The target is a DUF4326 domain-containing protein from Streptomyces, or possibly one domain of it, and the binder is a nanobody.

Target sequence: MTVVCLKGRRDDPEIKDVVYVGRPMYQGGWHLAGHLLANPFKVGKHGTAEDVVAKYRVWLDQHRDLVARELPRLKGQRLGCWCPEGEPCHARVLAELADAAEVTP

Starting nanobody: QVQLQESGGGLVQAGGSLRLSCAASGNLSDFNLMGWYRQAPGKERELVASIVKRGITDYADSVKGRFTISRDNAKNTVYLQMNSLKPEDTAVYYCAASWSLVYRVGGPRERDFEYWGQGTQVTVSS

A model of the two together, with the target as the first chain:
């Protein structure tokens, strides 16, 4: 699974097929609907990036039915978000979980 | 099993209006992504409009300002209001839906929709 940072790439044709997993984004010429698994926690307001990701993992555990429905649709996809490379990020959590999910024959 | 059925197509003069309806046999409130596609003769099927459960809409450039997508969850129905119709709008129009919102940066892809109607013909004469 690959996580793609979308910052600065609005006009890049290589990202058009990337699945957006963030909150609604309508600034900077973007027109992106929010994903159902978007992180409800914000860095600063809810702590550090590490705190926010930890809260996000708990949130996913509290929403198992939603995760079971949506996570299989992310397997094999490139996931788009705004987080800098190397920083804690909800999209990397989703990629990790989707890669670990068992594929039933 | 969910079934989608389009209605409201027909023949209309250029400049006229039509309202397409798409009735769902399942619980429409569970669909997070709905859309209208069209296929003109000799062309590939293309997205016309999409709407997510929370009311956010997106349109093809060729129809912006003329077409409006909406949904009525109580009636299990999605609508496409088509105004200022042009001969280029002539196509079979398909309703499509998905339980899940897999929204791509370039907009929804045809393969992301799980359910499809059989289509309704719209013909715009000059």
């Amino acid at each position: 699974m690959t996580v793609v940072c979308l910052k600065g790439r609005r006009d890049d044709p290589e990202i058009k097929d990337v699945v957006y997993v963030g909150r609604p984004m309508y600034q900077g010429g973007w027109h992106l609907a929010g994903h159902l698994l978007a992180n409800p926690f914000k860095v600063g307001k809810h702590g550090t990036a590490e705190d926010v990701v930890a809260k996000y993992r708990v949130w996913l555990d509290q929403h198992r039915d939603l995760v079971a429905r949506e996570l299989p649709r992310l397997k094999g996809q490139r996931l788009g978000c705004w987080c800098p490379e190397g920083e804690p990020c909800h999209a990397r959590v989703l990629a990790e979980l989707a890669d670990a999910a068992e594929v039933t024959p | 099993q969910v079934q989608l059925q389009e209605s409201g197509g027909g023949l209309v003069q250029a400049g006229g209006s039509l309202r397409l309806s798409c009735a769902a046999s399942g619980n429409l409130s569970d669909f997070n992504l709905m859309g209208w596609y069209r296929q003109a003769p000799g062309k590939e099927r293309e997205l016309v409009a999409s709407i997510v459960k929370r009311g956010i809409t997106d349109y093809a450039d060729s129809v912006k300002g003329r077409f409006t997508i909406s949904r009525d969850n109580a009636k299990n129905t999605v609508y496409l209001q088509m105004n200022s119709l042009k001969p280029e709008d002539t196509a079979v129009y398909y309703c499509a839906a998905s339980w899940s919102l897999v929204y791509r940066v370039g907009g929804p892809r045809e393969r992301d929709f799980e359910y499809w109607g059989q289509g309704t013909q719209v013909t715009v004469s000059s």

The site takes in the target's Leu6, the stretch from Ile15 to Tyr20, loop residues from Tyr26 to Leu36, helical Arg69, Glu70 and Arg73, and nearby Gln77. The nanobody meets it mainly with its CDR3 loop, helped by CDR1 and CDR2. Numbering runs sequentially along each chain, without an antibody scheme.

Every structure and every verdict on binding here is computed, not measured. Each step mutates the best design so far, called the template, and is compared with it.

What happens with leucine in place of the binder's Gly106? This CDR3 glycine makes a backbone-to-backbone hydrogen bond with the target's Lys16.

Prediction: The mutant scores far below the template, and the model cannot place it reliably. With no contacts to read, one can only infer that the loop needs glycine's small size or backbone freedom.

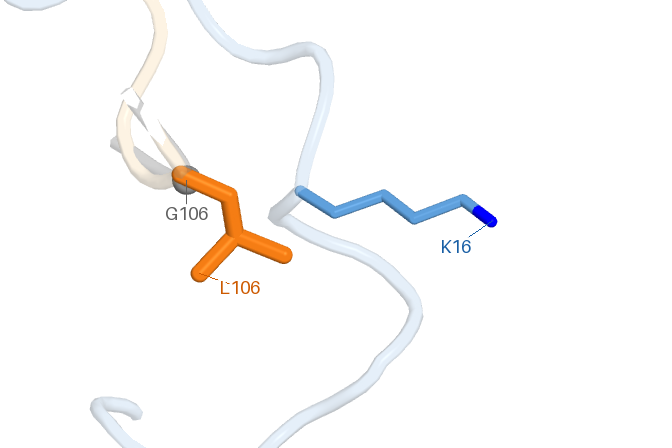
Leucine in place of Gly106 near Lys16, with the old side chain gray, the new one orange and target residues blue. The close-ups each come from a single predicted structure, whose polar contacts are dashed; only those that persist from model to model count as bonds in the text.

What about two CDR2 mutations, arginine in place of Lys53 and glycine in place of Ile56? Lys53 has no stable contact, while Ile56 rests against the target's Tyr26 and Ala33.

Prediction: The pair scores level with the template, which stays. Neither new residue holds on to the target, though the binder's Trp99 now meets the target's Arg69. The isoleucine's contacts seem dispensable, unless other changes offset their loss.

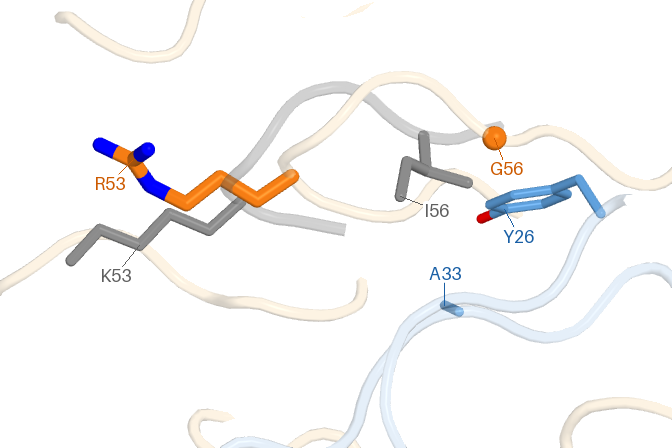
Glycine in place of Ile56 and arginine in place of Lys53, with the target's Tyr26 and Ala33.

How does the binder fare with histidine in place of Gly106, the backbone partner of the target's Lys16?

Prediction: It is far less likely to bind, by the model, and again has no trustworthy placement. A polar ring fares like greasy leucine, suggesting that the trouble lies in adding a side chain here.

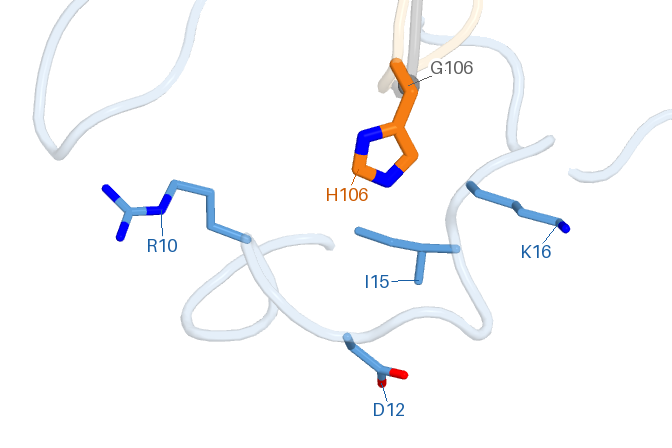
Histidine in place of Gly106, with the target's Arg10, Asp12, Ile15 and Lys16.

Does threonine in place of Ser98 matter? This CDR3 serine has no lasting contact with the target.

Prediction: Predicted affinity holds about steady, and the template is unchanged. Thr98 just grazes the target's Arg73, while the binder's Asn32 loses touch with Leu36 and its Val105 with Lys16. The extra methyl group appears tolerated but adds little.

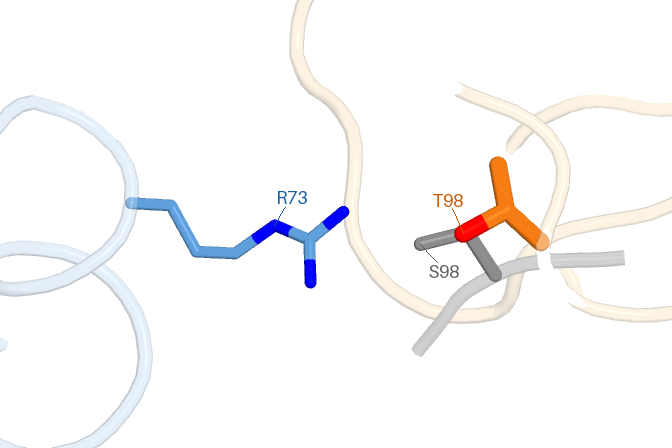
Threonine in place of Ser98, beside the target's Arg73.

What follows from proline in place of Leu101 and alanine in place of Val105, both in CDR3? Leu101 lies against the target's Leu36 and hydrogen-bonds to His35 through its backbone. Val105 nestles among the target's Leu6, Ile15, Lys16 and Val18, pairing backbones with Val18.

Prediction: The mutant scores below the template, and its position on the target is uncertain. Proline restricts the backbone and alanine offers less hydrophobic surface, so either could be responsible.

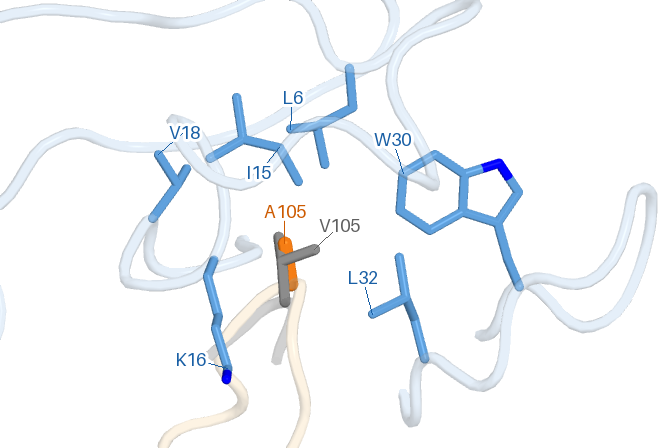
Alanine in place of Val105, with the target's Leu6, Ile15, Lys16, Val18, Trp30 and Leu32.

And glutamine in place of Asn32, along with glutamate in place of Trp99? Asn32, in CDR1, touches the target's Leu36, and Trp99, in CDR3, only brushes its Glu70.

Prediction: Predicted affinity rises, and this design becomes the template. Gln32 keeps the Leu36 contact, while Glu99 skims Arg69 and Glu70. A negative charge may suit the nearby target arginines, but no salt bridge appears, and neither mutation can be credited alone.

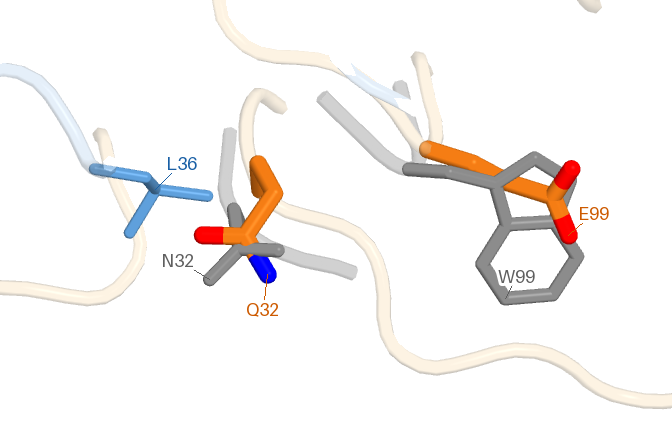
Glutamine in place of Asn32 and glutamate in place of Trp99, with the target's Leu36.

What does tyrosine in place of Phe113 do? The mutation adds a hydroxyl to a CDR3 ring that makes no consistent target contact.

Prediction: The design scores far above the template and replaces it. Tyr113 also stays clear of the target, but the binder's Ser98 and the backbone of its Asp112 gain hydrogen bonds to the target's Arg73, while Ser100 stops pressing against that arginine. The benefit is probably indirect, through the way CDR3 settles.

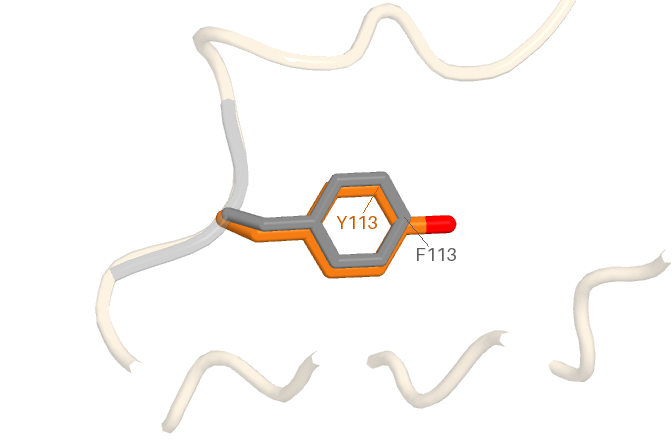
Tyrosine in place of Phe113, with no target residue close enough to be drawn.

How about tyrosine in place of Gln32, the CDR1 residue that leans on the target's Leu36?

Prediction: Predicted affinity falls sharply. Tyr32 finds no stable contact, and CDR2 loosens too: Thr57 and Asp58 lose the hydrogen bonds they make in the template to the target's His31, and Ile56 leaves Leu32. The ring may fit poorly and shift this side of the binder.

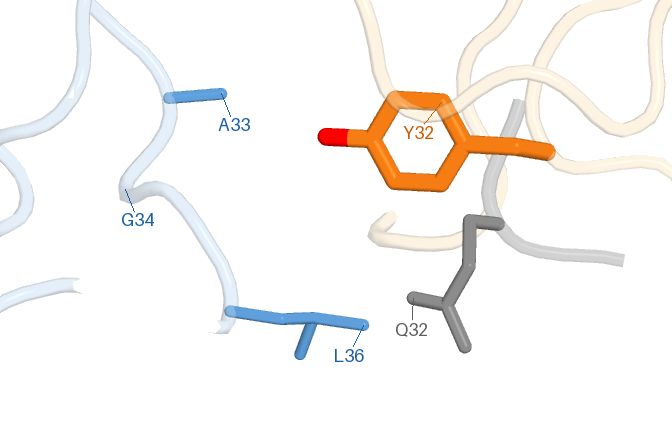
Tyrosine in place of Gln32, with the target's Ala33, Gly34 and Leu36.

What comes of tyrosine in place of Ile56? In the current template, this CDR2 residue touches the target's Tyr26, His31, Leu32 and Ala33.

Prediction: The mutant is less likely to bind, by the model. Tyr56 reaches only Tyr26. The binder's Tyr103 loses its hydrogen bond to the His31 backbone, and Ser100 trades its bond to the target's Arg73 for simple contact. Since glycine was tolerated here in a paired mutation, excess bulk seems a likelier cause than lost packing.

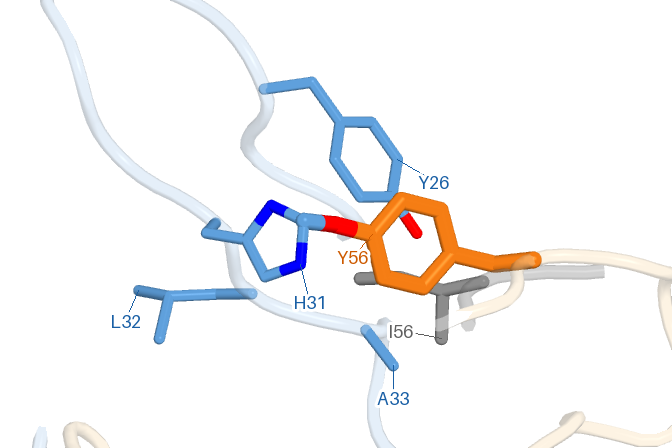
Tyrosine in place of Ile56, with the target's Tyr26, His31, Leu32 and Ala33.

What if methionine goes in place of Gln32, next to the target's Leu36?

Prediction: It scores well below the template. Met32 fails to hold Leu36, and CDR2 loses the same links to His31 and Leu32 as with tyrosine at this position. Methionine is close to glutamine in size, so the polar amide may be what matters, even beside a hydrophobic target residue.

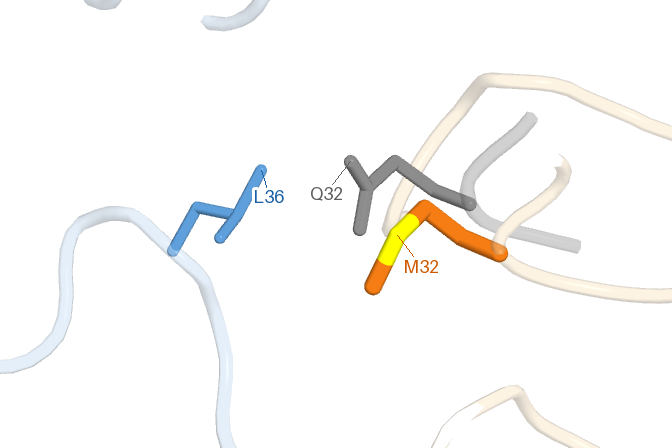
Methionine in place of Gln32, near the target's Leu36.

What is the effect of tyrosine in place of Arg104? This CDR3 arginine runs along the target's Asp17, Val18 and Val19, hydrogen-bonding to Gln77 and the Asp17 backbone.

Prediction: There is a steep fall in predicted affinity. Tyr104 still touches Asp17 and Val19 but makes neither hydrogen bond. The binder's Ser98, Leu101 and Ile56 also lose their links to Arg73, Glu70 and Leu32, respectively. A rigid, neutral ring probably cannot match arginine's reach, hydrogen-bond donors and charge beside an aspartate.

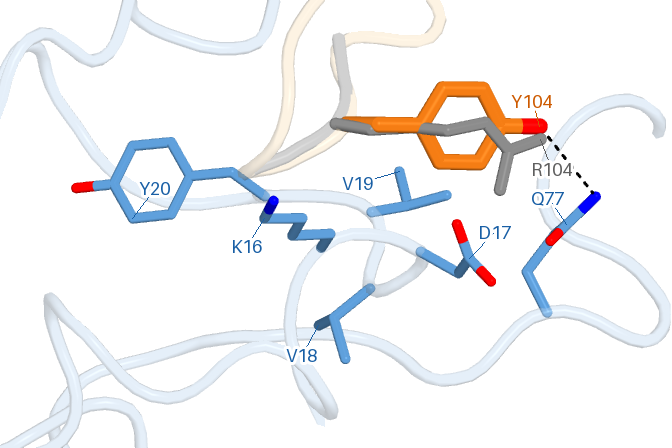
Tyrosine in place of Arg104, with the target's Lys16 to Tyr20 and Gln77.

Where do isoleucine in place of Val105 and glutamine in place of Gly106 lead? Val105 sits among the target's Leu6, Ile15, Lys16, Val18 and Leu32, and the two binder residues pair backbones with Val18 and Lys16.

Prediction: The design is much less likely to bind, by the model. The backbone bonds survive, Ile105 additionally reaches Trp30, and Gln106 rests against Lys16, yet CDR2 loses its hydrogen bonds to His31 and its contact with Leu32. Earlier steps make the loss of glycine the natural suspect, though isoleucine may contribute.

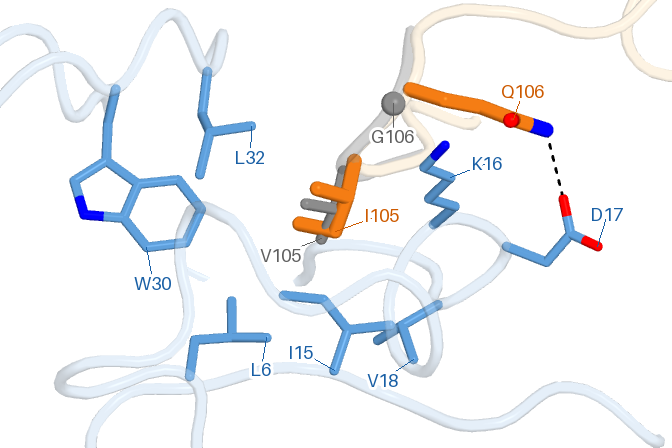
Isoleucine in place of Val105 and glutamine in place of Gly106, with target residues including Leu6, Lys16, Val18 and Trp30.

What about aspartate in place of Tyr103, with alanine in place of Arg109? Tyr103 pairs backbones with the target's Tyr20, hydrogen-bonds to the His31 backbone and covers Leu32 and Ala33. Arg109, also in CDR3, forms a salt bridge with the target's Asp17.

Prediction: The pair scores far below the template. Asp103 keeps most of the tyrosine's partners but bonds to the backbone of Ala33 and Gly34 instead of His31. The salt bridge vanishes, and the binder's Ile56 leaves His31, Leu32 and Ala33. New hydrogen bonds from the binder's Arg54 and Ser100 do not compensate. Losing the ring, the salt bridge or both could explain the result.

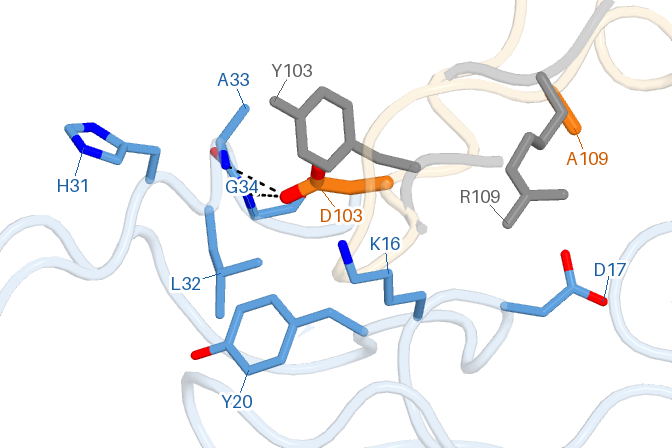
Aspartate in place of Tyr103 and alanine in place of Arg109, with target residues including Asp17, Tyr20 and His31 to Gly34.

What happens with proline in place of Ile56, which lies against the target's Tyr26, His31, Leu32 and Ala33?

Prediction: Predicted affinity rises, making this the new template. Pro56 retains all those partners except Leu32, and the binder's Ser100 gains contact with the target's Glu70. The compact ring may steady CDR2 while still fitting this surface.

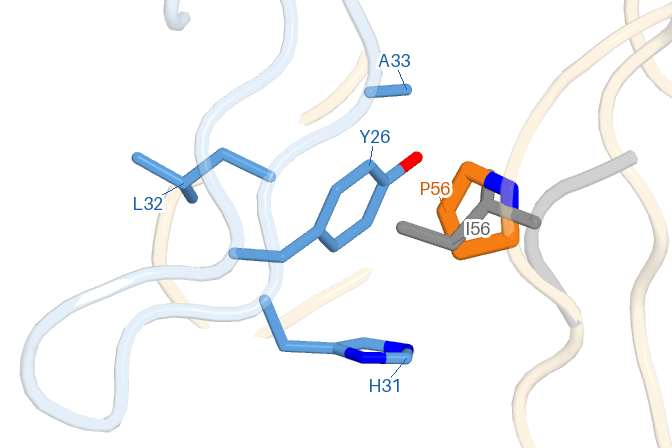
Proline in place of Ile56, with the target's Tyr26, His31, Leu32 and Ala33.

And phenylalanine in place of Pro56, now the neighbor of the target's Tyr26, His31 and Ala33?

Prediction: This mutant scores below the template. Phe56 keeps those contacts and regains Leu32, but the binder's Val52 comes away from Ala33. As with tyrosine here, a large ring seems to sit awkwardly, and proline's rigidity is lost too.

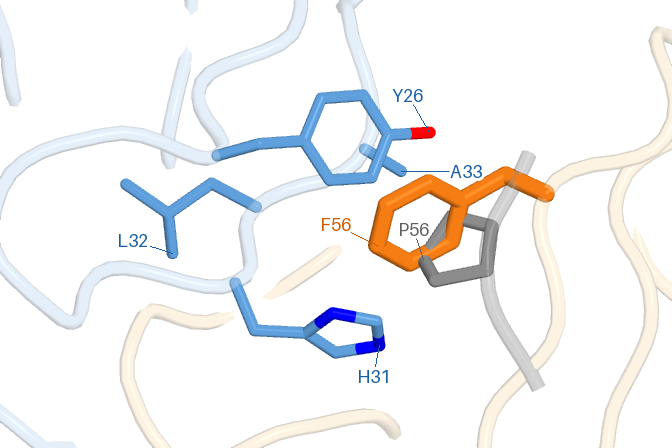
Phenylalanine in place of Pro56, with the target's Tyr26, His31, Leu32 and Ala33.

What does asparagine in place of Asp112 change? This CDR3 aspartate hydrogen-bonds through its backbone to the target's Arg73.

Prediction: Predicted affinity falls a long way. Asn112 has no lasting target contact, and the binder's Ser98 loses its bond to Arg73, as does Asp58 to His31. Ser100 shifts away from the target's Arg69 toward Glu70 and Arg73. Although the original bond uses the backbone, the negative charge may help shape the loop or attract the arginine.

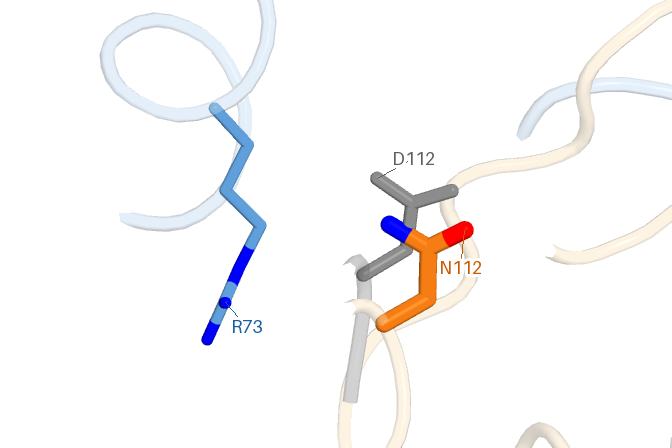
Asparagine in place of Asp112, near the target's Arg73.

The best design overall carries glutamine in place of Asn32, proline in place of Ile56, glutamate in place of Trp99 and tyrosine in place of Phe113. It scores far above the starting nanobody, with a confidently modelled interface.

Final nanobody: QVQLQESGGGLVQAGGSLRLSCAASGNLSDFQLMGWYRQAPGKERELVASIVKRGPTDYADSVKGRFTISRDNAKNTVYLQMNSLKPEDTAVYYCAASESLVYRVGGPRERDYEYWGQGTQVTVSS

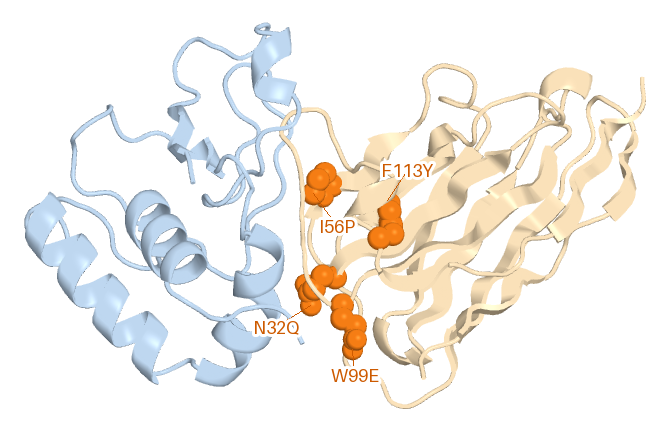
The final complex, with the target pale blue, the binder pale orange and the side chains that differ from the start as orange spheres.

The predictions favor a binder whose CDR3 pairs backbones with the target's Lys16, Val18 and Tyr20. Along that stretch they favor tyrosine at binder position 103, arginine at 104, valine at 105 and glycine at 106, with Arg109 and Arg111 facing the target's Asp17. Leu101 bonds through its backbone to the target's His35 and Glu70. The evidence for 101, 103, 105 and 109 comes only from paired mutations, and 111 is untested.

Around the target's Arg73, the model favors small hydroxyl side chains at binder positions 98 and 100 and acidic ones at 112 and 114, supported indirectly by Tyr113. Outside CDR3, it favors an amide at 32 beside the target's Leu36 and a compact proline at 56, with Thr57 and Asp58 bonding to the target's His31.

The predictions argue against replacing Gly106, putting aromatic rings at 56 or tyrosine or methionine at 32, and removing the charge at 104 or 112. Extra contacts at a mutated residue are a poor guide when the rest of the modelled interface loosens.